Side-chain swaps in a minibinder against an ArsR family transcriptional regulator

The target was an ArsR family transcriptional regulator from Alphaproteobacteria.

Target sequence: MRQAVTQEELEEAAGMFAALADPARLKILLRLGPGEMSVSDLTDALGEKLTTVSARLKVLYGARLVGRMRRGKQVFYHLADDHVMALVASAVDHACEDH

Starting binder sequence: SRRRRRLRRAFLSFLRRMKKYARIIRENENEDAEKARKAGKEMFDLGEEALNNPEIDVDEAFRRLREAFEKLEEYVRKIKQ

Predicted complex (target, then binder):
Amino acid sequence: MRQAVTQEELEEAAGMFAALADPARLKILLRLGPGEMSVSDLTDALGEKLTTVSARLKVLYGARLVGRMRRGKQVFYHLADDHVMALVASAVDHACEDH
Amino acid sequence: SRRRRRLRRAFLSFLRRMKKYARIIRENENEDAEKARKAGKEMFDLGEEALNNPEIDVDEAFRRLREAFEKLEEYVRKIKQ
Repeated sequence: MRQAVTQEELEEAAGMFAALADPARLKILLRLGPGEMSVSDLTDALGEKLTTVSARLKVLYGARLVGRMRRGKQVFYHLADDHVMALVASAVDHACEDH
Repeated sequence: SRRRRRLRRAFLSFLRRMKKYARIIRENENEDAEKARKAGKEMFDLGEEALNNPEIDVDEAFRRLREAFEKLEEYVRKIKQ
């Protein structure tokens, strides 16, 4: 292919940004920066209900922004790849810049 | 307010730098990886607490955040040894 980015790739990228367009989901992604967390760890850290955090994780997982893995009897979530924190941190940094 | 903005940038910079370390920590199950996970959580809590405190001593918060990140890096290096 000679195009830099396909239409399908643009649509997937747009879906990713749609999932990022929520302060609560951004907060989860920031919290996952230092490493993986279980749903219960996230609810404790965020001070929110398990069902609420689970619903947000479902959206992030469907958008491929987080992955998950089993450790013993618990499921842990982590950022999907190295680029996710860069995206989130850049957006927050830009929003906080004095222009 | 400009000093608080600098503290926020430092915190976000440390989170960006975590990307490589977080993978290493996730892929290992030894004692040093567990220490690194705890250090990362403590670093995040420190930064979040400092940024949510309007009375914070920004210079002291910078020092504490840097020290927490350096300790995390020390544990990560030991994972590879």

All structures and effects on binding were computed rather than measured, and reflect how a structure prediction model judged each interface.

1. The first variant swapped K to H at position 41, in binder helix 2, where the lysine only grazed target R31 and P34. The swap probably improved binding, according to the model, and this variant became the template, the best design so far. H41 lay against target P34, G35 and M37 and hydrogen-bonded to the backbone of E36. The compact ring seemed to fit this loop better than a flexible lysine.

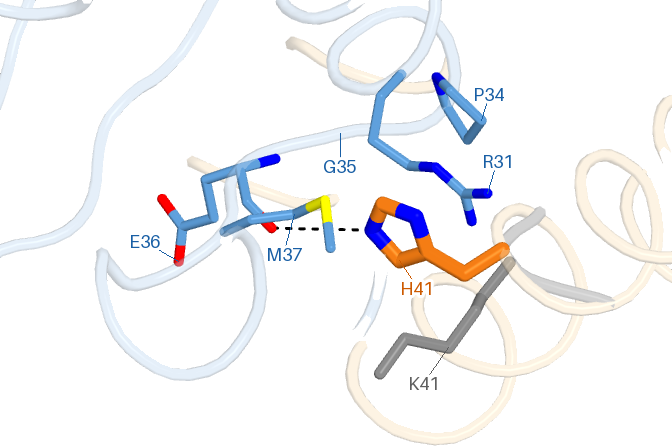
K to H at position 41 (old side chain gray, new orange) beside target R31 and P34 to M37 (blue). In every panel, a dashed line is a polar contact in that particular model; the text counts only contacts that most of the models share.

2. Two swaps were made in helix 1: L to Y at position 12 and R to F at position 16. L12 had touched target A89 and V92, while R16 had contacted A89, hydrogen-bonded to S90 and formed a salt bridge with D93. Against the template, the pair was predicted to give a poorer binder and was dropped. Y12 met target L30 and V92, and F16 met A86. Lost polar bonds or an ill-fitting ring could have been responsible.

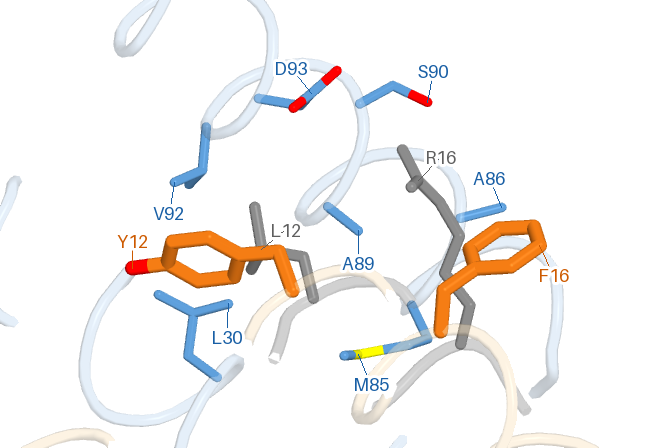
L to Y at position 12 and R to F at position 16, with target L30, A86, A89, S90, V92 and D93.

3. This variant combined L to A at position 12 with F to L at position 44. L12 had rested on target A89 and V92, and F44 on target L30, R31 and P34. Per the model, the swaps greatly impaired recognition of the target, and the template stood. The binder could not be placed reliably, so no new contacts were assigned. Shrinking two hydrophobic side chains at once may have removed too much packing surface.

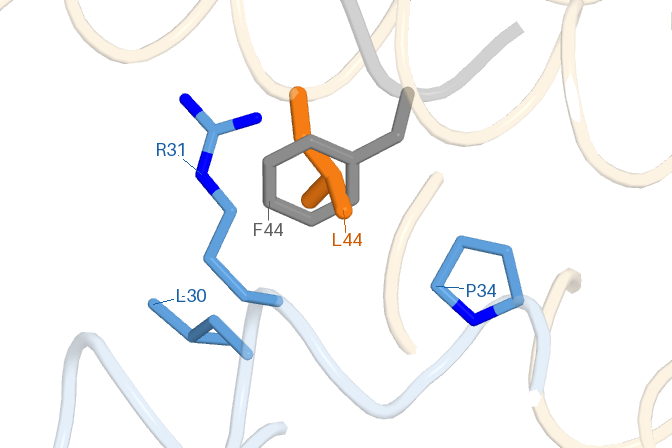
F to L at position 44, with target L30, R31 and P34.

4. The swaps were K to N at position 19 and F to Y at position 44. K19 had contacted target D82, and F44 had covered target L30, R31 and P34. The predicted effect on binding was strongly favorable, and both entered the template. N19 hydrogen-bonded to the backbone of target G33 and sat against G33 and M85, while Y44 kept the partners of phenylalanine. Binder R9 gained a salt bridge to target D93 as binder R16 lost one. The backbone bond was a plausible contributor, but neither swap was tested alone.

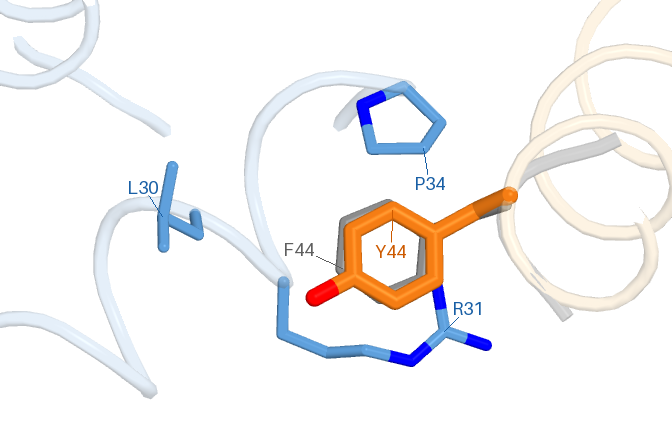
F to Y at position 44, with target L30, R31 and P34.

5. N to Q at position 19 was paired with K to S at position 20. N19 had bonded to the backbone of target G33, and K20 had formed a salt bridge with target D82. The swaps made little difference to predicted binding and were not kept. Q19 preserved the backbone bond and touched target D82 and M85, whereas S20 had no stable partner. Either amide apparently served at position 19, and the salt bridge seemed dispensable in this setting.

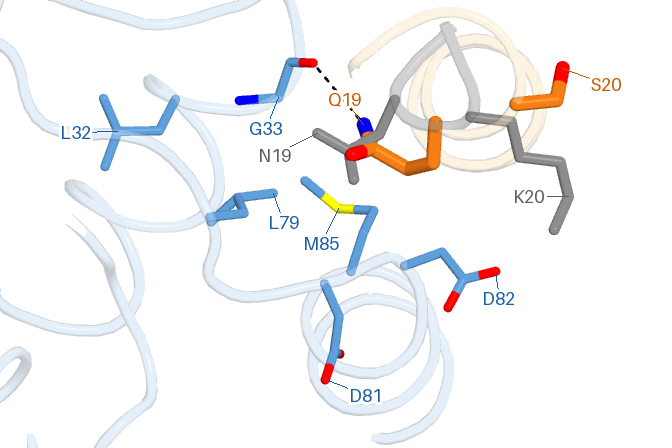
N to Q at position 19 and K to S at position 20, with target G33, D82 and M85.

6. L to Q at position 15 replaced a helix 1 residue nestled among target L30, G33, P34 and M85. The variant was predicted to be a poorer binder than the template and was set aside. Of those partners, Q15 retained only M85. A polar amide was probably a poor substitute for leucine on this largely nonpolar patch.

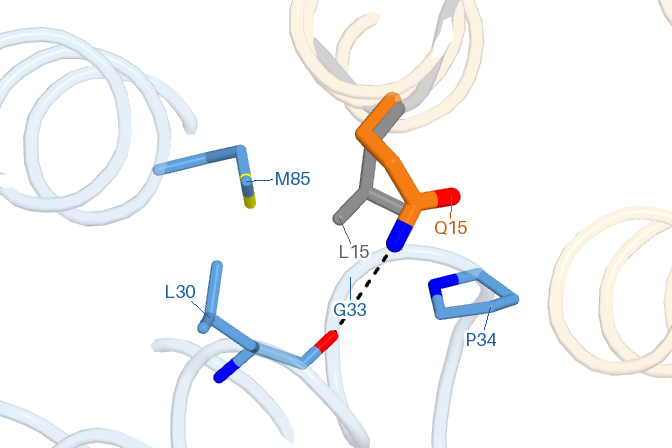
L to Q at position 15, with target L30, G33, P34 and M85.

7. R to V at position 8 altered a helix 1 residue that leaned on target C96. Per the model, the swap probably left recognition of the target intact, and the template was unchanged. V8 still touched C96, and binder R5 gained packing against target C96 and E97. The contact at position 8 appeared not to need a charge.

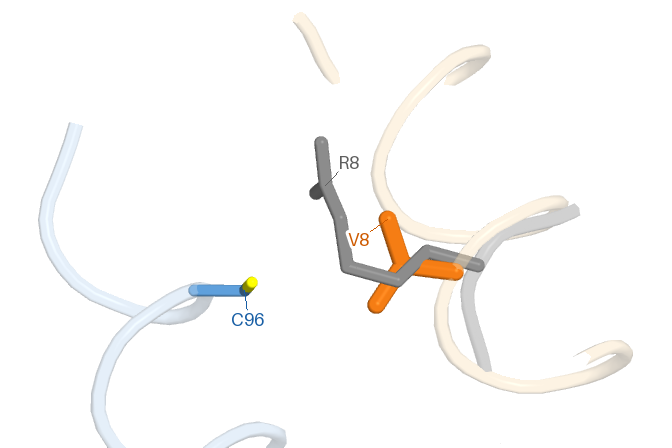
R to V at position 8, with target C96.

8. This variant carried N to T at position 19 and Y to Q at position 44. N19 had bonded to target G33, and Y44 had lain across target L30, R31 and P34. The computed effect on binding was strongly detrimental, and neither swap was retained. T19 touched target G33, D82 and M85 without the hydrogen bond. Q44 still met target R31 and P34 but traded packing against L30 for a bond to its backbone. That bond presumably could not offset losing the ring, the G33 bond or both.

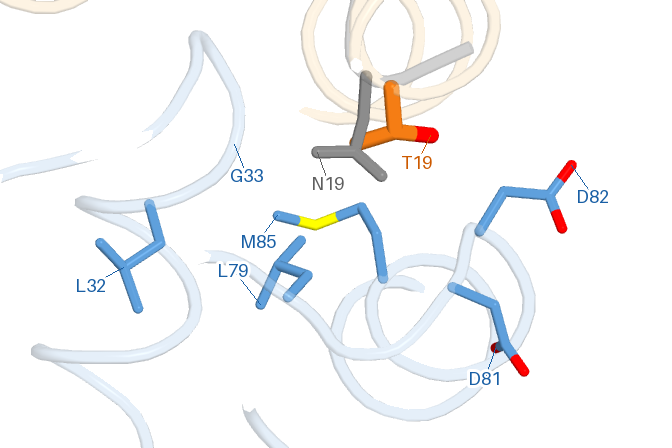
N to T at position 19, with target G33, D82 and M85.

9. L to D at position 12 accompanied G to S at position 40. L12 had contacted target A89, V92 and D93, while G40, in helix 2, had only brushed target P34. The swaps were predicted to impair binding severely and were discarded. D12 lost the leucine's packing and put a negative charge near target D93, and S40 pressed against target P34. Repulsion and lost hydrophobic contact were likely causes, although crowding at position 40 could have contributed.

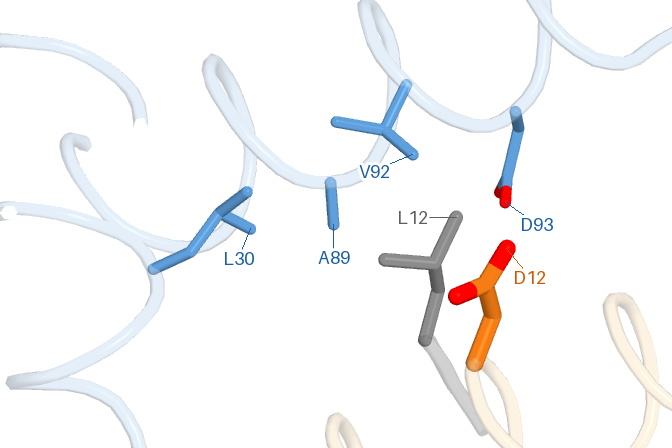
L to D at position 12, with target A89, V92 and D93.

10. The swaps were L to N at position 12 and M to L at position 18, both in helix 1. L12 had touched target A89, V92 and D93, and M18 had touched target P34. Against the template, the pair was predicted to leave a much poorer binder and was not adopted. N12 hydrogen-bonded to target D93 but lost the packing, while L18 still met P34. This suggested that even an uncharged polar residue suited position 12 poorly, though its effect was not isolated.

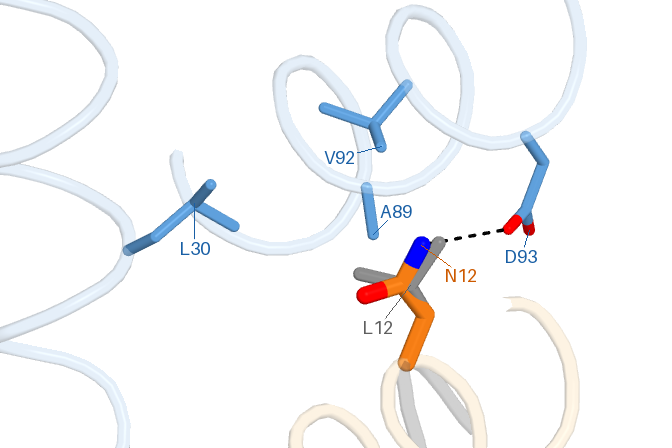
L to N at position 12, with target A89, V92 and D93.

11. R to L at position 37 replaced a helix 2 arginine that formed a salt bridge with target E36 and lay near target R71. Per the model, the swap probably enhanced recognition of the target, and it joined the template. L37 rested against target G35 and E36. Relief of repulsion from R71, together with close packing on the loop, may have outweighed the lost salt bridge.

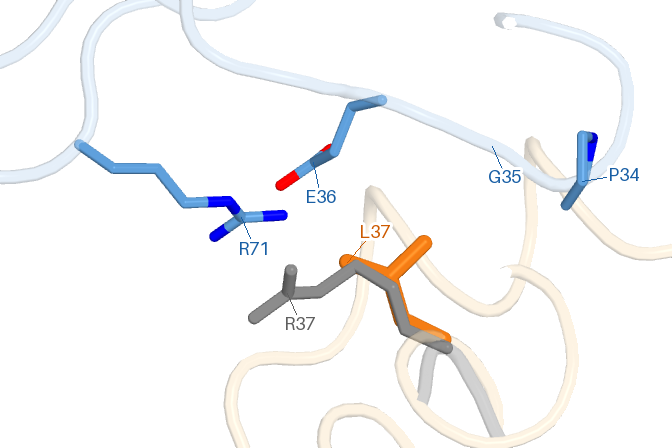
R to L at position 37, with target G35, E36 and R71.

12. R to N at position 66 changed a helix 3 residue with no persistent target contact. The predicted effect on binding was neutral, and the template was kept. N66 also lacked a partner, as expected for a position away from the interface.

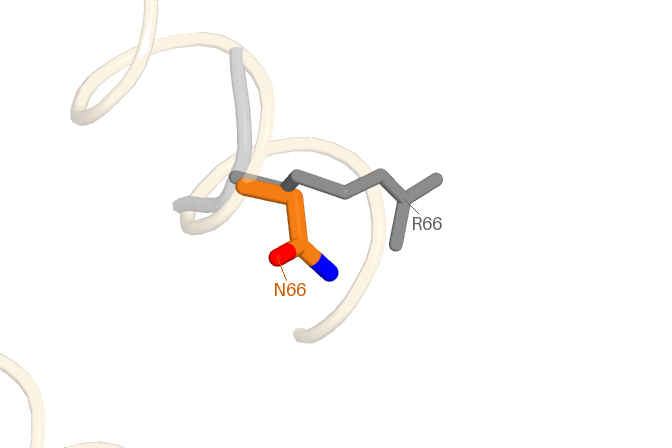
R to N at position 66, with no target residue near enough to draw.

13. Y to M at position 44 replaced the helix 2 ring that spanned target L30, R31 and P34. In the model, the swap probably impaired binding, so tyrosine stayed. M44 reached R31 and P34 but no longer L30. A broad, rigid aromatic ring seemed to cover this patch better than a flexible chain.

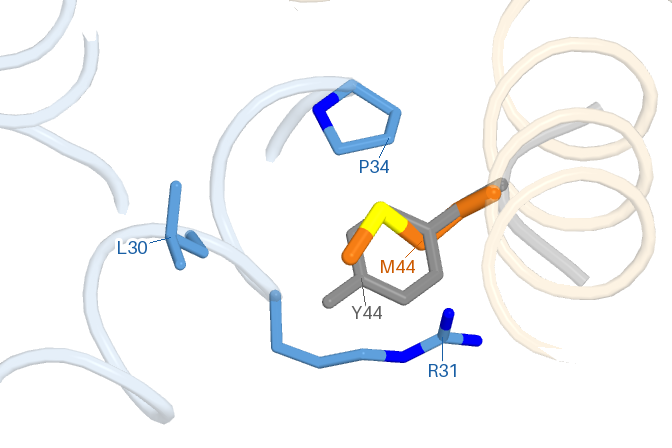
Y to M at position 44, with target L30, R31 and P34.

14. R to Q at position 9 was combined with G to E at position 40. R9, in helix 1, had formed salt bridges with target D93 and E97, and G40 had scarcely reached target P34. The variant was predicted to be a far poorer binder than the template and was dropped. Q9 lost both bridges and only skimmed D93, while E40 contacted P34. Lost charge pairing, added bulk beside the proline, or both could have explained the decline.

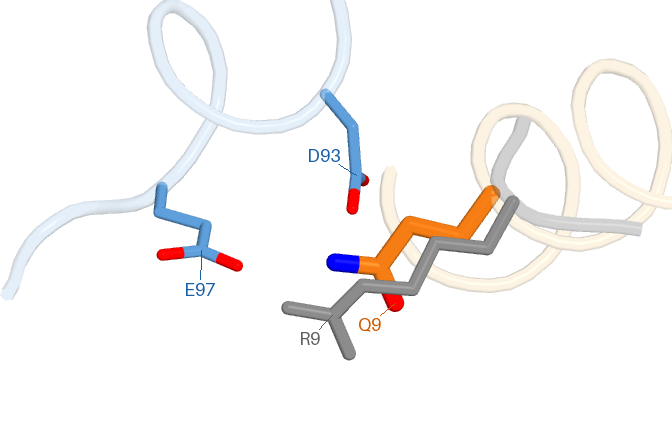
R to Q at position 9, with target D93 and E97.

15. F to I at position 62 altered a helix 3 residue that did not consistently touch the target. Per the model, recognition was probably left intact, and the swap was not carried forward. I62 likewise had no target partner. Binder L15 and E29 gained packing against target G33 and R71, respectively, to no evident effect.

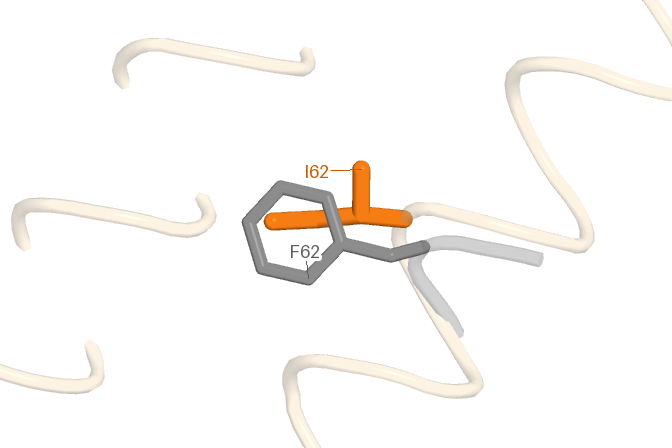
F to I at position 62, with no target residue near enough to draw.

16. This variant carried R to K at position 6, in helix 1, and E to K at position 55, in a loop. Neither original residue had a lasting target contact. The computed effect on binding was neutral, and the template stood. Neither lysine engaged the target, which probably explained why even a charge reversal was tolerated.

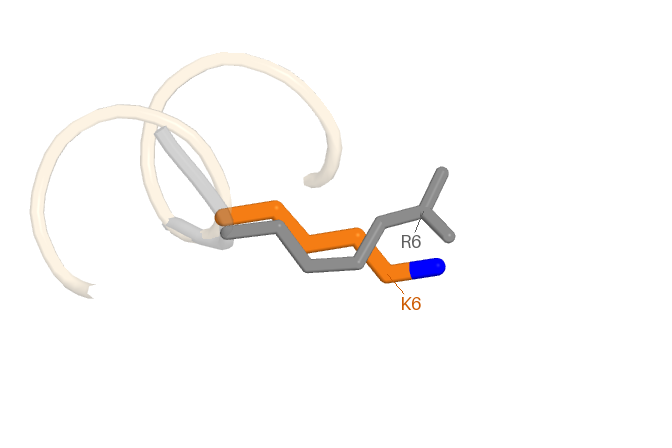
R to K at position 6, with no target residue near enough to draw.

17. N to I at position 19 replaced the amide that bonded to the backbone of target G33 and touched M85. The swap was predicted to impair binding, and asparagine was retained. I19 contacted target G33, L79, D82 and M85, but its side chain could not form a hydrogen bond. Wider packing apparently did not compensate for the bond that both asparagine and glutamine had supplied.

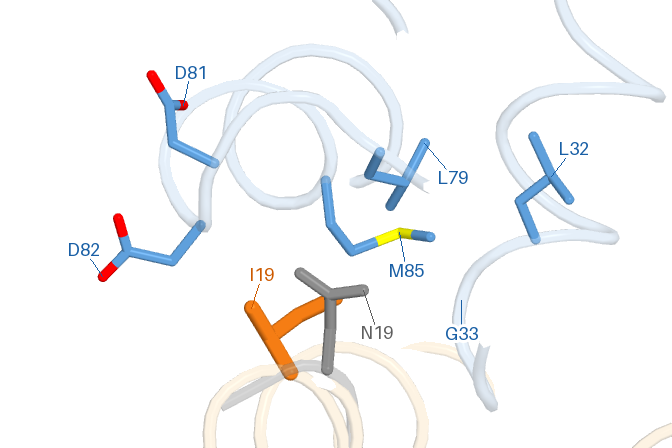
N to I at position 19, with target G33, L79, D82 and M85.

The best design overall was variant 11, which carried K to N at position 19, R to L at position 37, K to H at position 41 and F to Y at position 44. It was predicted to bind far better than the starting design, and its interface was modelled with confidence.

Final binder sequence: SRRRRRLRRAFLSFLRRMNKYARIIRENENEDAEKALKAGHEMYDLGEEALNNPEIDVDEAFRRLREAFEKLEEYVRKIKQ

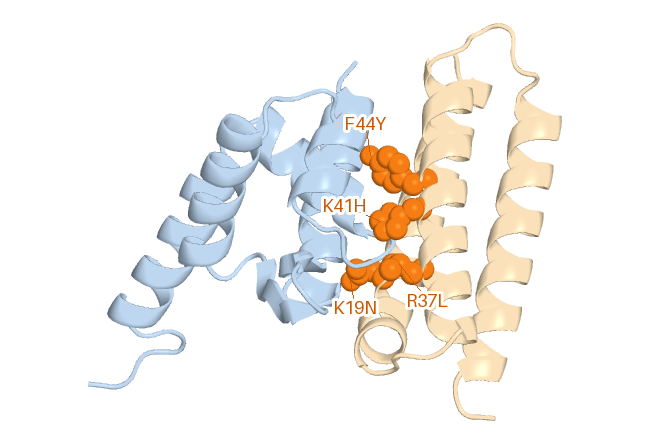
The final complex, with the target pale blue, the binder pale orange and side chains that differ from the start as orange spheres.

The predictions favored a binder that enclosed the target segment from L30 to M37 while laying helix 1 along the target helix from D82 to E97. Single swaps supported leucine at position 15 against target P34 and M85, and a hydrogen-bonding amide at position 19 for the backbone of target G33. In helix 2, they supported leucine at position 37 and histidine at position 41 along the target loop, and an aromatic ring at position 44 over target L30, R31 and P34. Paired swaps suggested, less directly, keeping leucine at position 12 against target A89 and V92, arginine at position 9 for target D93 and E97, and glycine at position 40 beside target P34.

Binder positions 6, 8, 20, 55, 62 and 66 tolerated the swaps tried. The predictions disfavored polar residues at positions 12 and 15, loss of the ring at position 44, loss of the backbone hydrogen bond from position 19, and like charges beside target D93 or R71.